# Fitting a nanobody to the strands of a META domain

A binding site built on β-strands poses a mixed chemical problem. Greasy and aromatic side chains sit beside polar ones, with charged loops at the edges, so a binder has to cover the nonpolar surface without stranding groups that need water or a hydrogen bond. Here the target is a META domain-containing protein from Cytophagales, and the binder is a nanobody. All structures and outcomes below are computed, not measured.

Target sequence: MLQPIGCKANSTFEGTWKLNAYQNLSDGTLQPDPDPDGHGVVLSFAEDGKSVSFKGHTVANAVSGSFIKDGSCNLANSVFGGTKVGEPTQWSNKVWSAMNSVVSYGQNEESLFIYFNDRTEVMIFSKVK

Starting nanobody: EVQLVESGGGLVQAGGSLRLSCAASGFTIIINPMTWYRQAPGKEREWVAAIFIDGSIFYADSVKGRFTISRDNSKNTVYLQMNSLKPEDTAVYYCNVITASSPRGVRQYWGQGTQVTVSS

The two are predicted to dock like this:
């Protein structure tokens, strides 16, 4: 690999990110936030070495969790939990299973991609300023 | 404006080879993943190969060992080398990228496609 992109020893997870969409990588189908101007799914990440912790909210719940950065762009040992109010949409509910099956990530200054479900799907975030 | 242009398709005999290109213009950000899909008449679109921002490469089982994806970041171009072609590889091949930024959100771009026809 001649040009590593989006994966550095220094993390770029830091900050607050809003989930914009899921993509199913098998056919390219995009599932955008059905209420993009609404409360949404917003996660704030902090890093300490290889450990990544986060807190934030889904549409209906306060959430928190963690995972470990394992080598180049790999994620392991995910933990995700929160309050237990029913999510109002299938889109908002999907983040619960997605965050428990994360496997890798990619990013640039404006975008964070978190791959899940054996890398067959991706969560697509944009940075909140 | 972002544009994707596929090229390199054509008519080829089974066992032959083709090299597809997907040239991107109108953007300055490498988007992850850059992905080839194909769609045969009367079938759903299926993914073929993807190259992720970290350089990881994945192939559909049906093309593994025969197709090779690569990229040239200086040309904003992704390639799909297709060897040992079979009639079932006949399809329109598309490339796809996604952008995500604040406040624009998520945008998805498809090329117009390039036809690959493999005769027996």
């Amino acid at each position: 690999m001649l040009q590593p992109i989006g994966c550095k020893a220094n993390s770029t997870f830091e900050g607050t990110w809003k989930l914009n969409a899921y993509q199913n990588l098998s056919d390219g189908t995009l599932q955008p936030d059905p209420d993009p101007d609404g409360h949404g799914v917003v996660l704030s990440f902090a890093e300490d070495g290889k450990s990544v912790s986060f807190k934030g909210h889904t549409v209906a719940n306060a959430v928190s969790g963690s995972f470990i950065k394992d080598g180049s762009c790999n994620l392991a040992n995910s933990v995700f939990g929160g309050t237990k109010v029913g999510e109002p949409t299938q889109w908002s509910n999907k983040v619960w299973s997605a965050m428990n099956s994360v496997v890798s990530y990619g990013q640039n200054e404006e975008s964070l991609f978190i791959y899940f479900n054996d890398r067959t799907e991706v969560m697509i975030f944009s940075k909140v300023k | 404006e972002v544009q994707l242009v596929e090229s390199g398709g054509g008519l080829v005999q089974a066992g032959g080879s083709l090299r597809l290109s997907c040239a991107a213009s109108g953007f300055t950000i490498i988007i992850n993943p850059m992905t080839w899909y194909r769609q045969a008449p009367g079938k759903e679109r299926e993914w073929v190969a993807a190259i992720f921002i970290d350089g990881s490469i994945f192939y559909a089982d049906s093309v593994k060992g025969r197709f090779t994806i690569s990229r040239d970041n200086s040309k904003n171009t992704v390639y799909l080398q297709m060897n040992s072609l079979k009639p079932e590889d006949t399809a329109v091949y598309y490339c796809n990228v996604i952008t995500a930024s604040s406040p624009r959100g998520v945008r998805q771009y498809w090329g117009q496609g390039t036809q690959v026809t493999v005769s027996s």

Numbering runs sequentially along each chain, with no antibody scheme. Each variant is built on the running best and compared with it, beginning with the starting nanobody. CDR1, CDR2 and CDR3 are the binder's three variable loops.

## 1. What does N32D+I98L do?

In the binder, Asn32 of CDR1 grazes target Phe113, while Ile98 of CDR3 rests on target Gln23 and Ile124.

Prediction: a large loss. No reliable binding mode emerges, so the contacts cannot tell us which substitution is responsible.

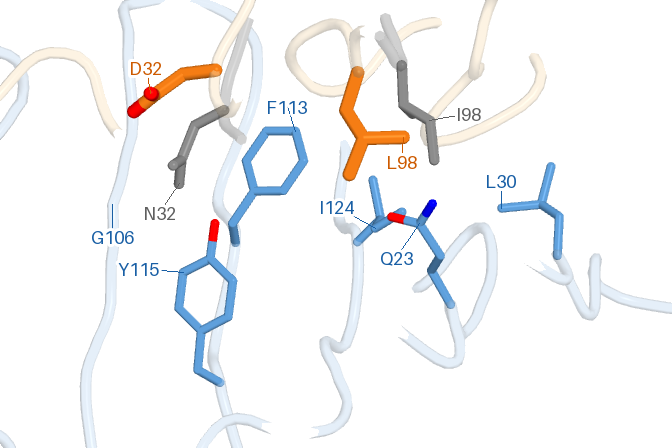
N32D+I98L overlaid on the earlier pose near target Gln23, Phe113 and Ile124, with old side chains gray, new ones orange and target residues blue. Only one of the repeated predictions is pictured each time, with dashes for its possible hydrogen bonds; the text counts only contacts that most of the models share.

## 2. How does A100V+Q108E fare?

Both positions lie in CDR3. The Ala100 backbone hydrogen-bonds to target Ser111, and Gln108 bonds to the backbone of target Gly28 while touching Leu30.

Prediction: the pair brings a large loss, with no dependable placement. A charge beside target Leu30 may be costly, though neither substitution is tested alone.

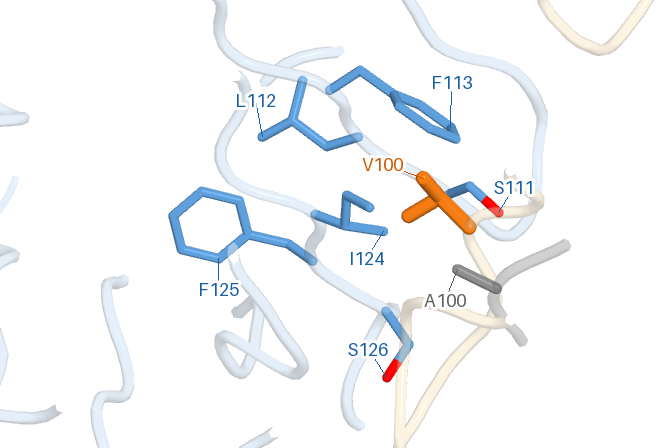
A100V overlaid on the earlier pose near target Ser111, Ile124 and Ser126.

## 3. What comes of I53W+V106T?

Ile53 in CDR2 lies against target Gly106 and Gln107. The binder's Val106, in CDR3, covers target Asn20, Ala21, Leu30 and Ile124.

Prediction: a large loss, leaving the complex uncertain. Tryptophan may be too bulky, or threonine's hydroxyl may suit the largely nonpolar patch poorly.

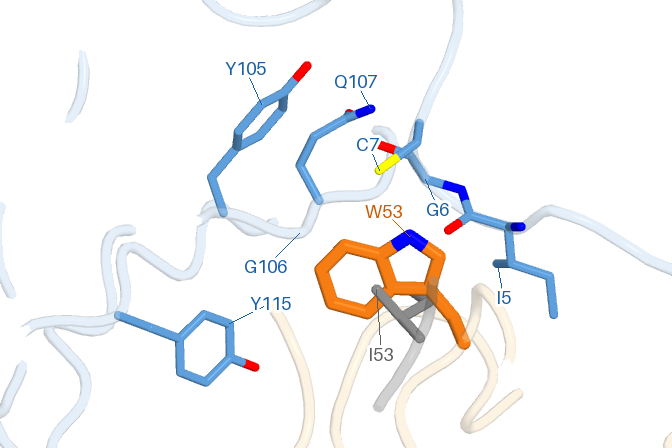
I53W overlaid on the earlier pose near target Gly106 and Gln107.

## 4. What happens with N32P+I53L?

Binder Asn32 sits at the edge of target Phe113, and binder Ile53 meets target Gly106 and Gln107.

Prediction: a loss. Proline restricts the backbone and leucine moves a side-chain branch, but the modelled complex is too uncertain to show whether either matters.

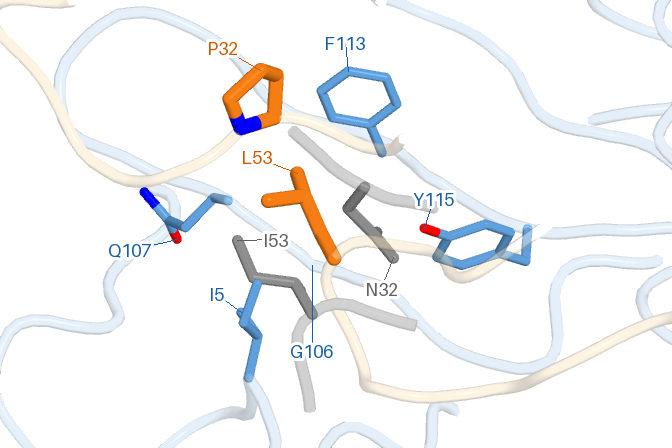
N32P+I53L near target Gly106, Gln107 and Phe113.

## 5. Where does S56N+V106L lead?

Ser56 in CDR2 only brushes target Arg119. Binder Val106 sits on the patch around target Leu30 and Ile124.

Prediction: a gain, and this becomes the running best. Leu106 keeps valine's contacts and adds a hydrogen bond from its backbone to target Asn20, while Asn56 still just brushes Arg119. The binder shifts: its framework Tyr37 loses contacts with the target's Leu25 to Gly28 stretch, where its Trp47 and Phe58 gain some. Leucine's longer reach may encourage this seating, though the credit belongs to the pair.

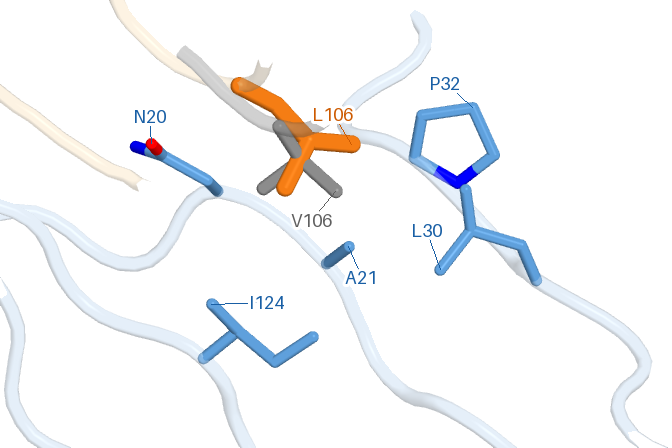
V106L near target Asn20, Ala21, Leu30 and Ile124.

## 6. What does P33I+A100V change?

Pro33 in CDR1 leans on target Phe113, and binder Ala100 meets target Ser111 through its backbone.

Prediction: a large gain, so both substitutions carry forward. Ile33 stays on Phe113, and Val100 nestles against target Ser111, Ile124 and Ser126. As the binder shifts again, its Asn32 bonds to Ser111 and its Asp54 reaches Phe113, although its Leu106 leaves Ala21. The branched side chains plausibly fill space over the strands. Since A100V also appears in variant 2, that loss probably reflects Q108E or the different background.

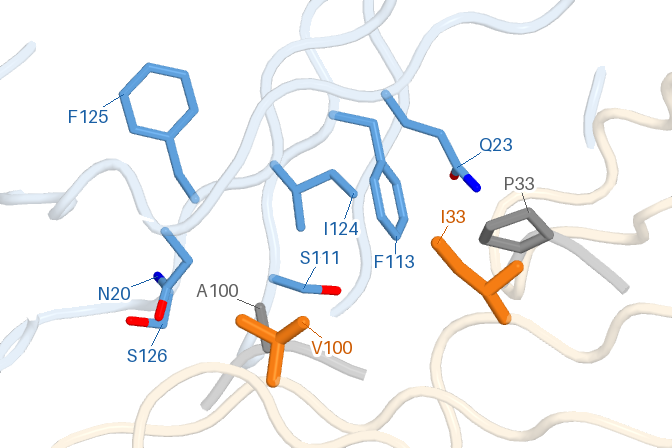
P33I+A100V near target Ser111, Phe113, Ile124 and Ser126.

## 7. How does N56S+L106V compare?

This restores two starting residues. Binder Asn56 now touches target Pro4 and hydrogen-bonds to Tyr115 and Arg119. Binder Leu106 bonds to target Asn20 and covers Leu30 and Ile124.

Prediction: reverting causes a large loss, with no trustworthy pose. The shorter side chains may fall short of their partners.

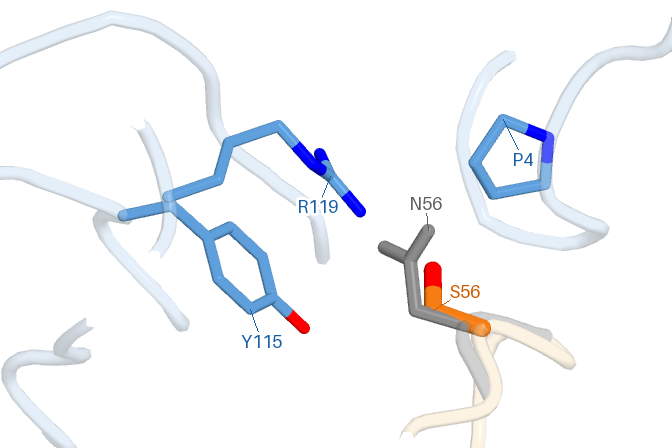
N56S overlaid on the earlier pose near target Pro4, Tyr115 and Arg119.

## 8. What follows from I33F+S102G?

Binder Ile33 rests on target Phe113, while Ser102 in CDR3 skims the target's tail from Ser126 to Lys129.

Prediction: a large loss, and the binder cannot be placed reliably. The ring might crowd the interface, or glycine might loosen CDR3.

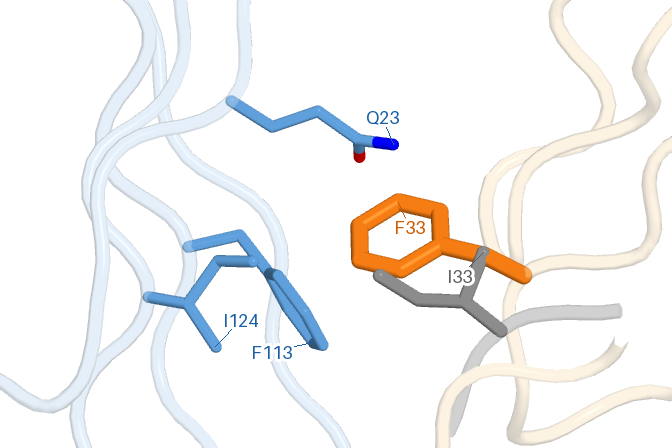
I33F near target Gln23, Phe113 and Ile124.

## 9. What is the effect of G55L+L106A?

Gly55 in CDR2 lightly contacts target Pro4 and Ile5. Binder Leu106 spans target Asn20, Leu30 and Ile124.

Prediction: the loss is large, and no clear pose remains. Alanine probably leaves the patch uncovered, though replacing a flexible glycine could also strain CDR2.

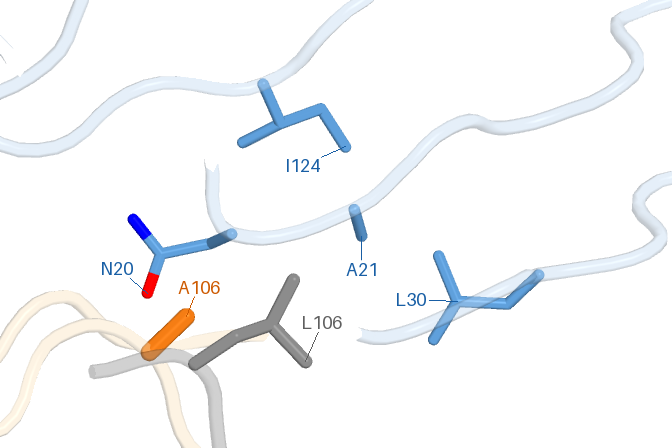
L106A overlaid on the earlier pose near target Asn20, Leu30 and Ile124.

## 10. How does I29S+N32D turn out?

In CDR1, Ile29 has no lasting target contact, and Asn32 hydrogen-bonds to target Ser111.

Prediction: a gain, giving a new running best. Asp32 keeps that bond and also lies against target Phe113. Ser29 stays off the target, and binder Asn56 loses touch with target Pro4. Aspartate may accept the serine's hydrogen bond more strongly, but an indirect contribution from Ser29 is possible. In hindsight, I98L looks the likelier problem in variant 1, although the background differs.

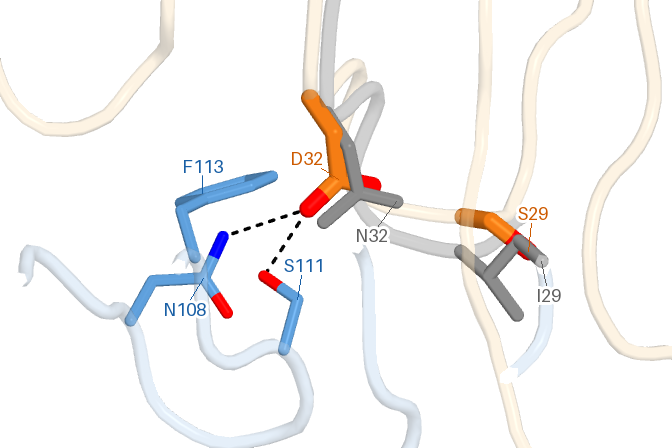
I29S+N32D with target Asn108, Ser111 and Phe113.

## 11. What does I53L+L106R bring?

Binder Ile53 now sits against target Asn108 and Phe113. Binder Leu106 still bonds to target Asn20 and covers Leu30 and Ile124.

Prediction: a large loss. The binder docks differently, with Arg106 bonding to target Ser64 and Leu53 finding no steady partner. A charged side chain likely suits the original greasy patch poorly, though I53L has now appeared in two losing variants.

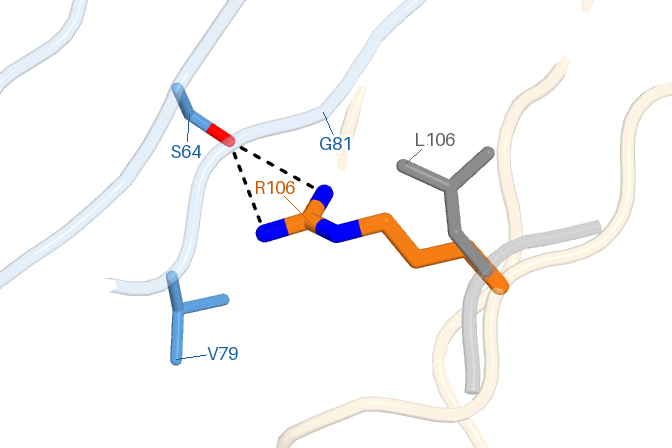
L106R near target Ser64, Val79 and Gly81, with the old binder overlaid on the new pose.

## 12. What about V100N+S101D?

In CDR3, Val100 fits against target Ser111, Ile124 and Ser126, and Ser101 grazes target Glu110 and Ser126.

Prediction: this pair gives a loss. Asn100 hydrogen-bonds to target Asn20, Ser111 and the Phe125 backbone, while Asp101 remains peripheral. Two backbone bonds disappear, from binder Asp54 to target Gly6 and from binder Leu106 to target Asn20. The new bonds may not repay those losses and the cost of stripping water from polar groups.

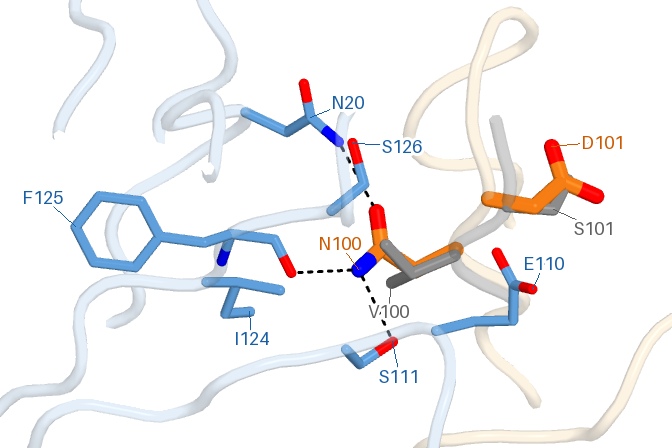
V100N+S101D near target Asn20, Ser111, Phe125 and Ser126.

## 13. How does I33F+F58Y perform?

Binder Ile33 contacts target Phe113. Phe58 in CDR2 lies across target Leu25, Tyr115 and Arg119.

Prediction: a large loss. Phe33 meets target Gln23 and Ile124 instead of Phe113, and Tyr58 retains only Leu25. Binder Ile53 and Asp54 also shed contacts. Both variants carrying I33F fare badly, which suggests that a ring fits poorly here without clearing F58Y.

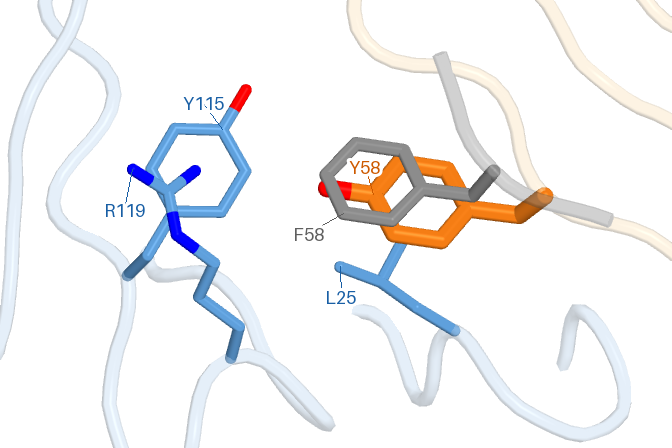
F58Y near target Leu25, Tyr115 and Arg119.

## 14. What results from I33L+V100M?

The binder's Ile33 and Val100 cover neighboring ground: target Phe113 for the first, and target Ser111, Ile124 and Ser126 for the second.

Prediction: a large loss follows. Met100 keeps valine's partners and adds target Asn20 and Phe125, but Leu33 leaves Phe113 and merely grazes Gln23. Shape seems to matter beyond greasiness, as both substitutions remove a branch next to the backbone.

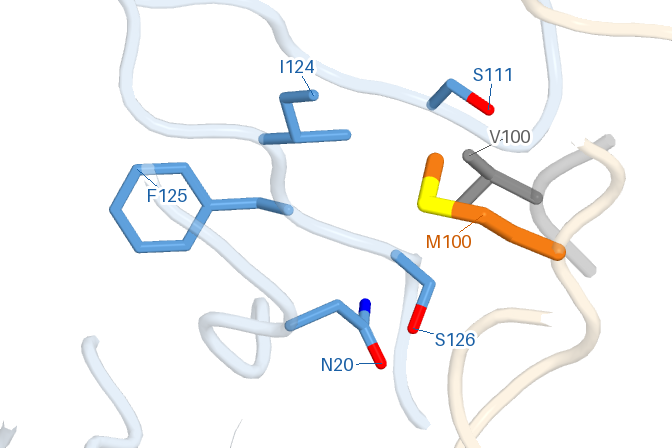
V100M near target Asn20, Ser111, Ile124 and Phe125.

## 15. Where does D32Y+G105N land?

Binder Asp32 bonds to target Ser111 and touches Phe113. Gly105 in CDR3 just reaches target Asn20.

Prediction: a loss. Tyr32 bonds to the backbone of target Glu110 and spreads over Ser111, Phe113 and Ile124, while Asn105 makes no stable contact. Binder Val100 loses Ile124, and the backbone bonds to target Gly6 and Asn20 vanish. Tyrosine may win its contacts by displacing others.

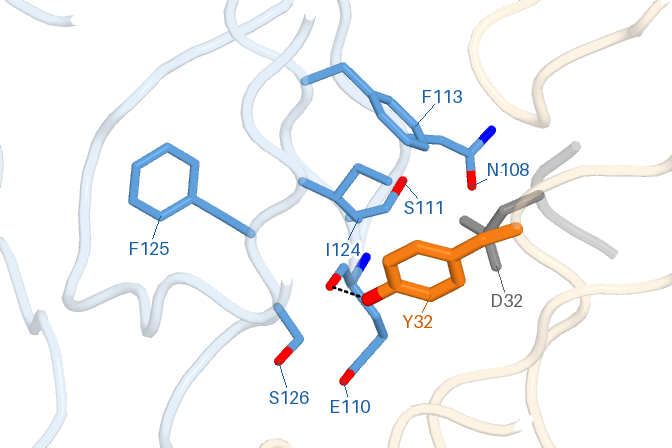
D32Y near target Glu110, Ser111, Phe113 and Ile124.

## 16. What does N56S+V100A do?

Binder Asn56 rests on target Tyr115 and bonds to Arg119. Binder Val100 occupies the space by target Ser111, Ile124 and Ser126.

Prediction: trimming both yields a large loss and no convincing complex. Lost reach is a plausible cause at either position.

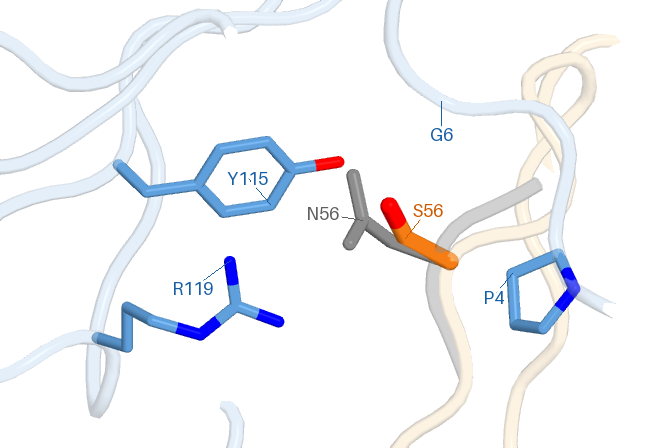
N56S overlaid on the earlier pose near target Tyr115 and Arg119.

## 17. How does G55S+L106F fare?

Binder Gly55 skims target Ile5 and Gly6. Binder Leu106 bonds to target Asn20 and lies over Leu30 and Ile124.

Prediction: essentially no change, so the running best stands. Ser55 only brushes Gly6. Phe106 covers target Asn20, Ala21 and Leu30, perhaps making up for the missing hydrogen bond and Ile124 contact.

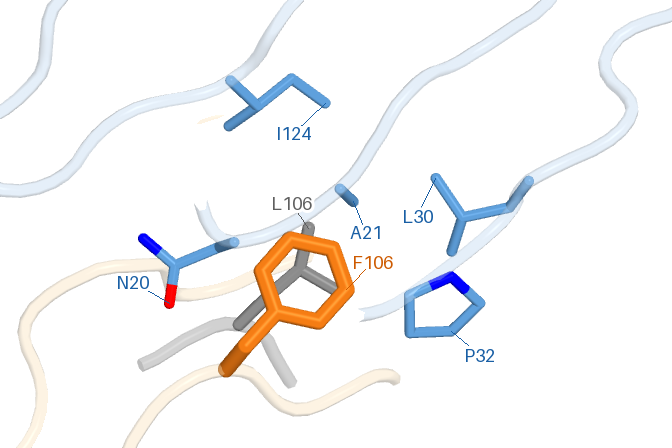
L106F near target Asn20, Ala21, Leu30 and Ile124.

## What does this target want from a binder?

The overall best is variant 10, carrying I29S+N32D+P33I+S56N+A100V+V106L. It shows a large predicted gain over the start, with a confidently modelled interface.

Final nanobody: EVQLVESGGGLVQAGGSLRLSCAASGFTSIIDIMTWYRQAPGKEREWVAAIFIDGNIFYADSVKGRFTISRDNSKNTVYLQMNSLKPEDTAVYYCNVITVSSPRGLRQYWGQGTQVTVSS

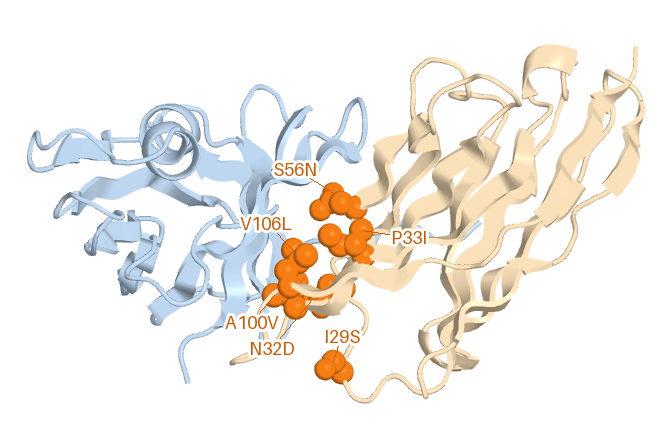
The final complex, with the target pale blue, the binder pale orange and side chains that differ from the start as orange spheres.

Because substitutions come in pairs, preferences at single positions are inferences. The predictions favor compact, β-branched side chains over the strands: binder Ile33 on target Phe113, and binder Val100 by target Ile124. At binder position 106 they favor a sizeable hydrophobic residue over target Leu30, with leucine retained and phenylalanine apparently tolerated.

Around that center, they favor well-placed polar groups, with binder Asp32 bonding to target Ser111 and binder Asn56 to target Arg119. The binder's unchanged Asp54 bonds to target Gly6 and Tyr115, while its Trp47, Phe52 and Phe58 surround target Leu25.

The predictions discourage leucine or phenylalanine at binder position 33, tyrosine at 32, alanine, asparagine or methionine at 100, and small or charged residues at 106. Variants that replace binder Ile53 also lose. Extra contacts at one position appear to help little when they cost the fit elsewhere.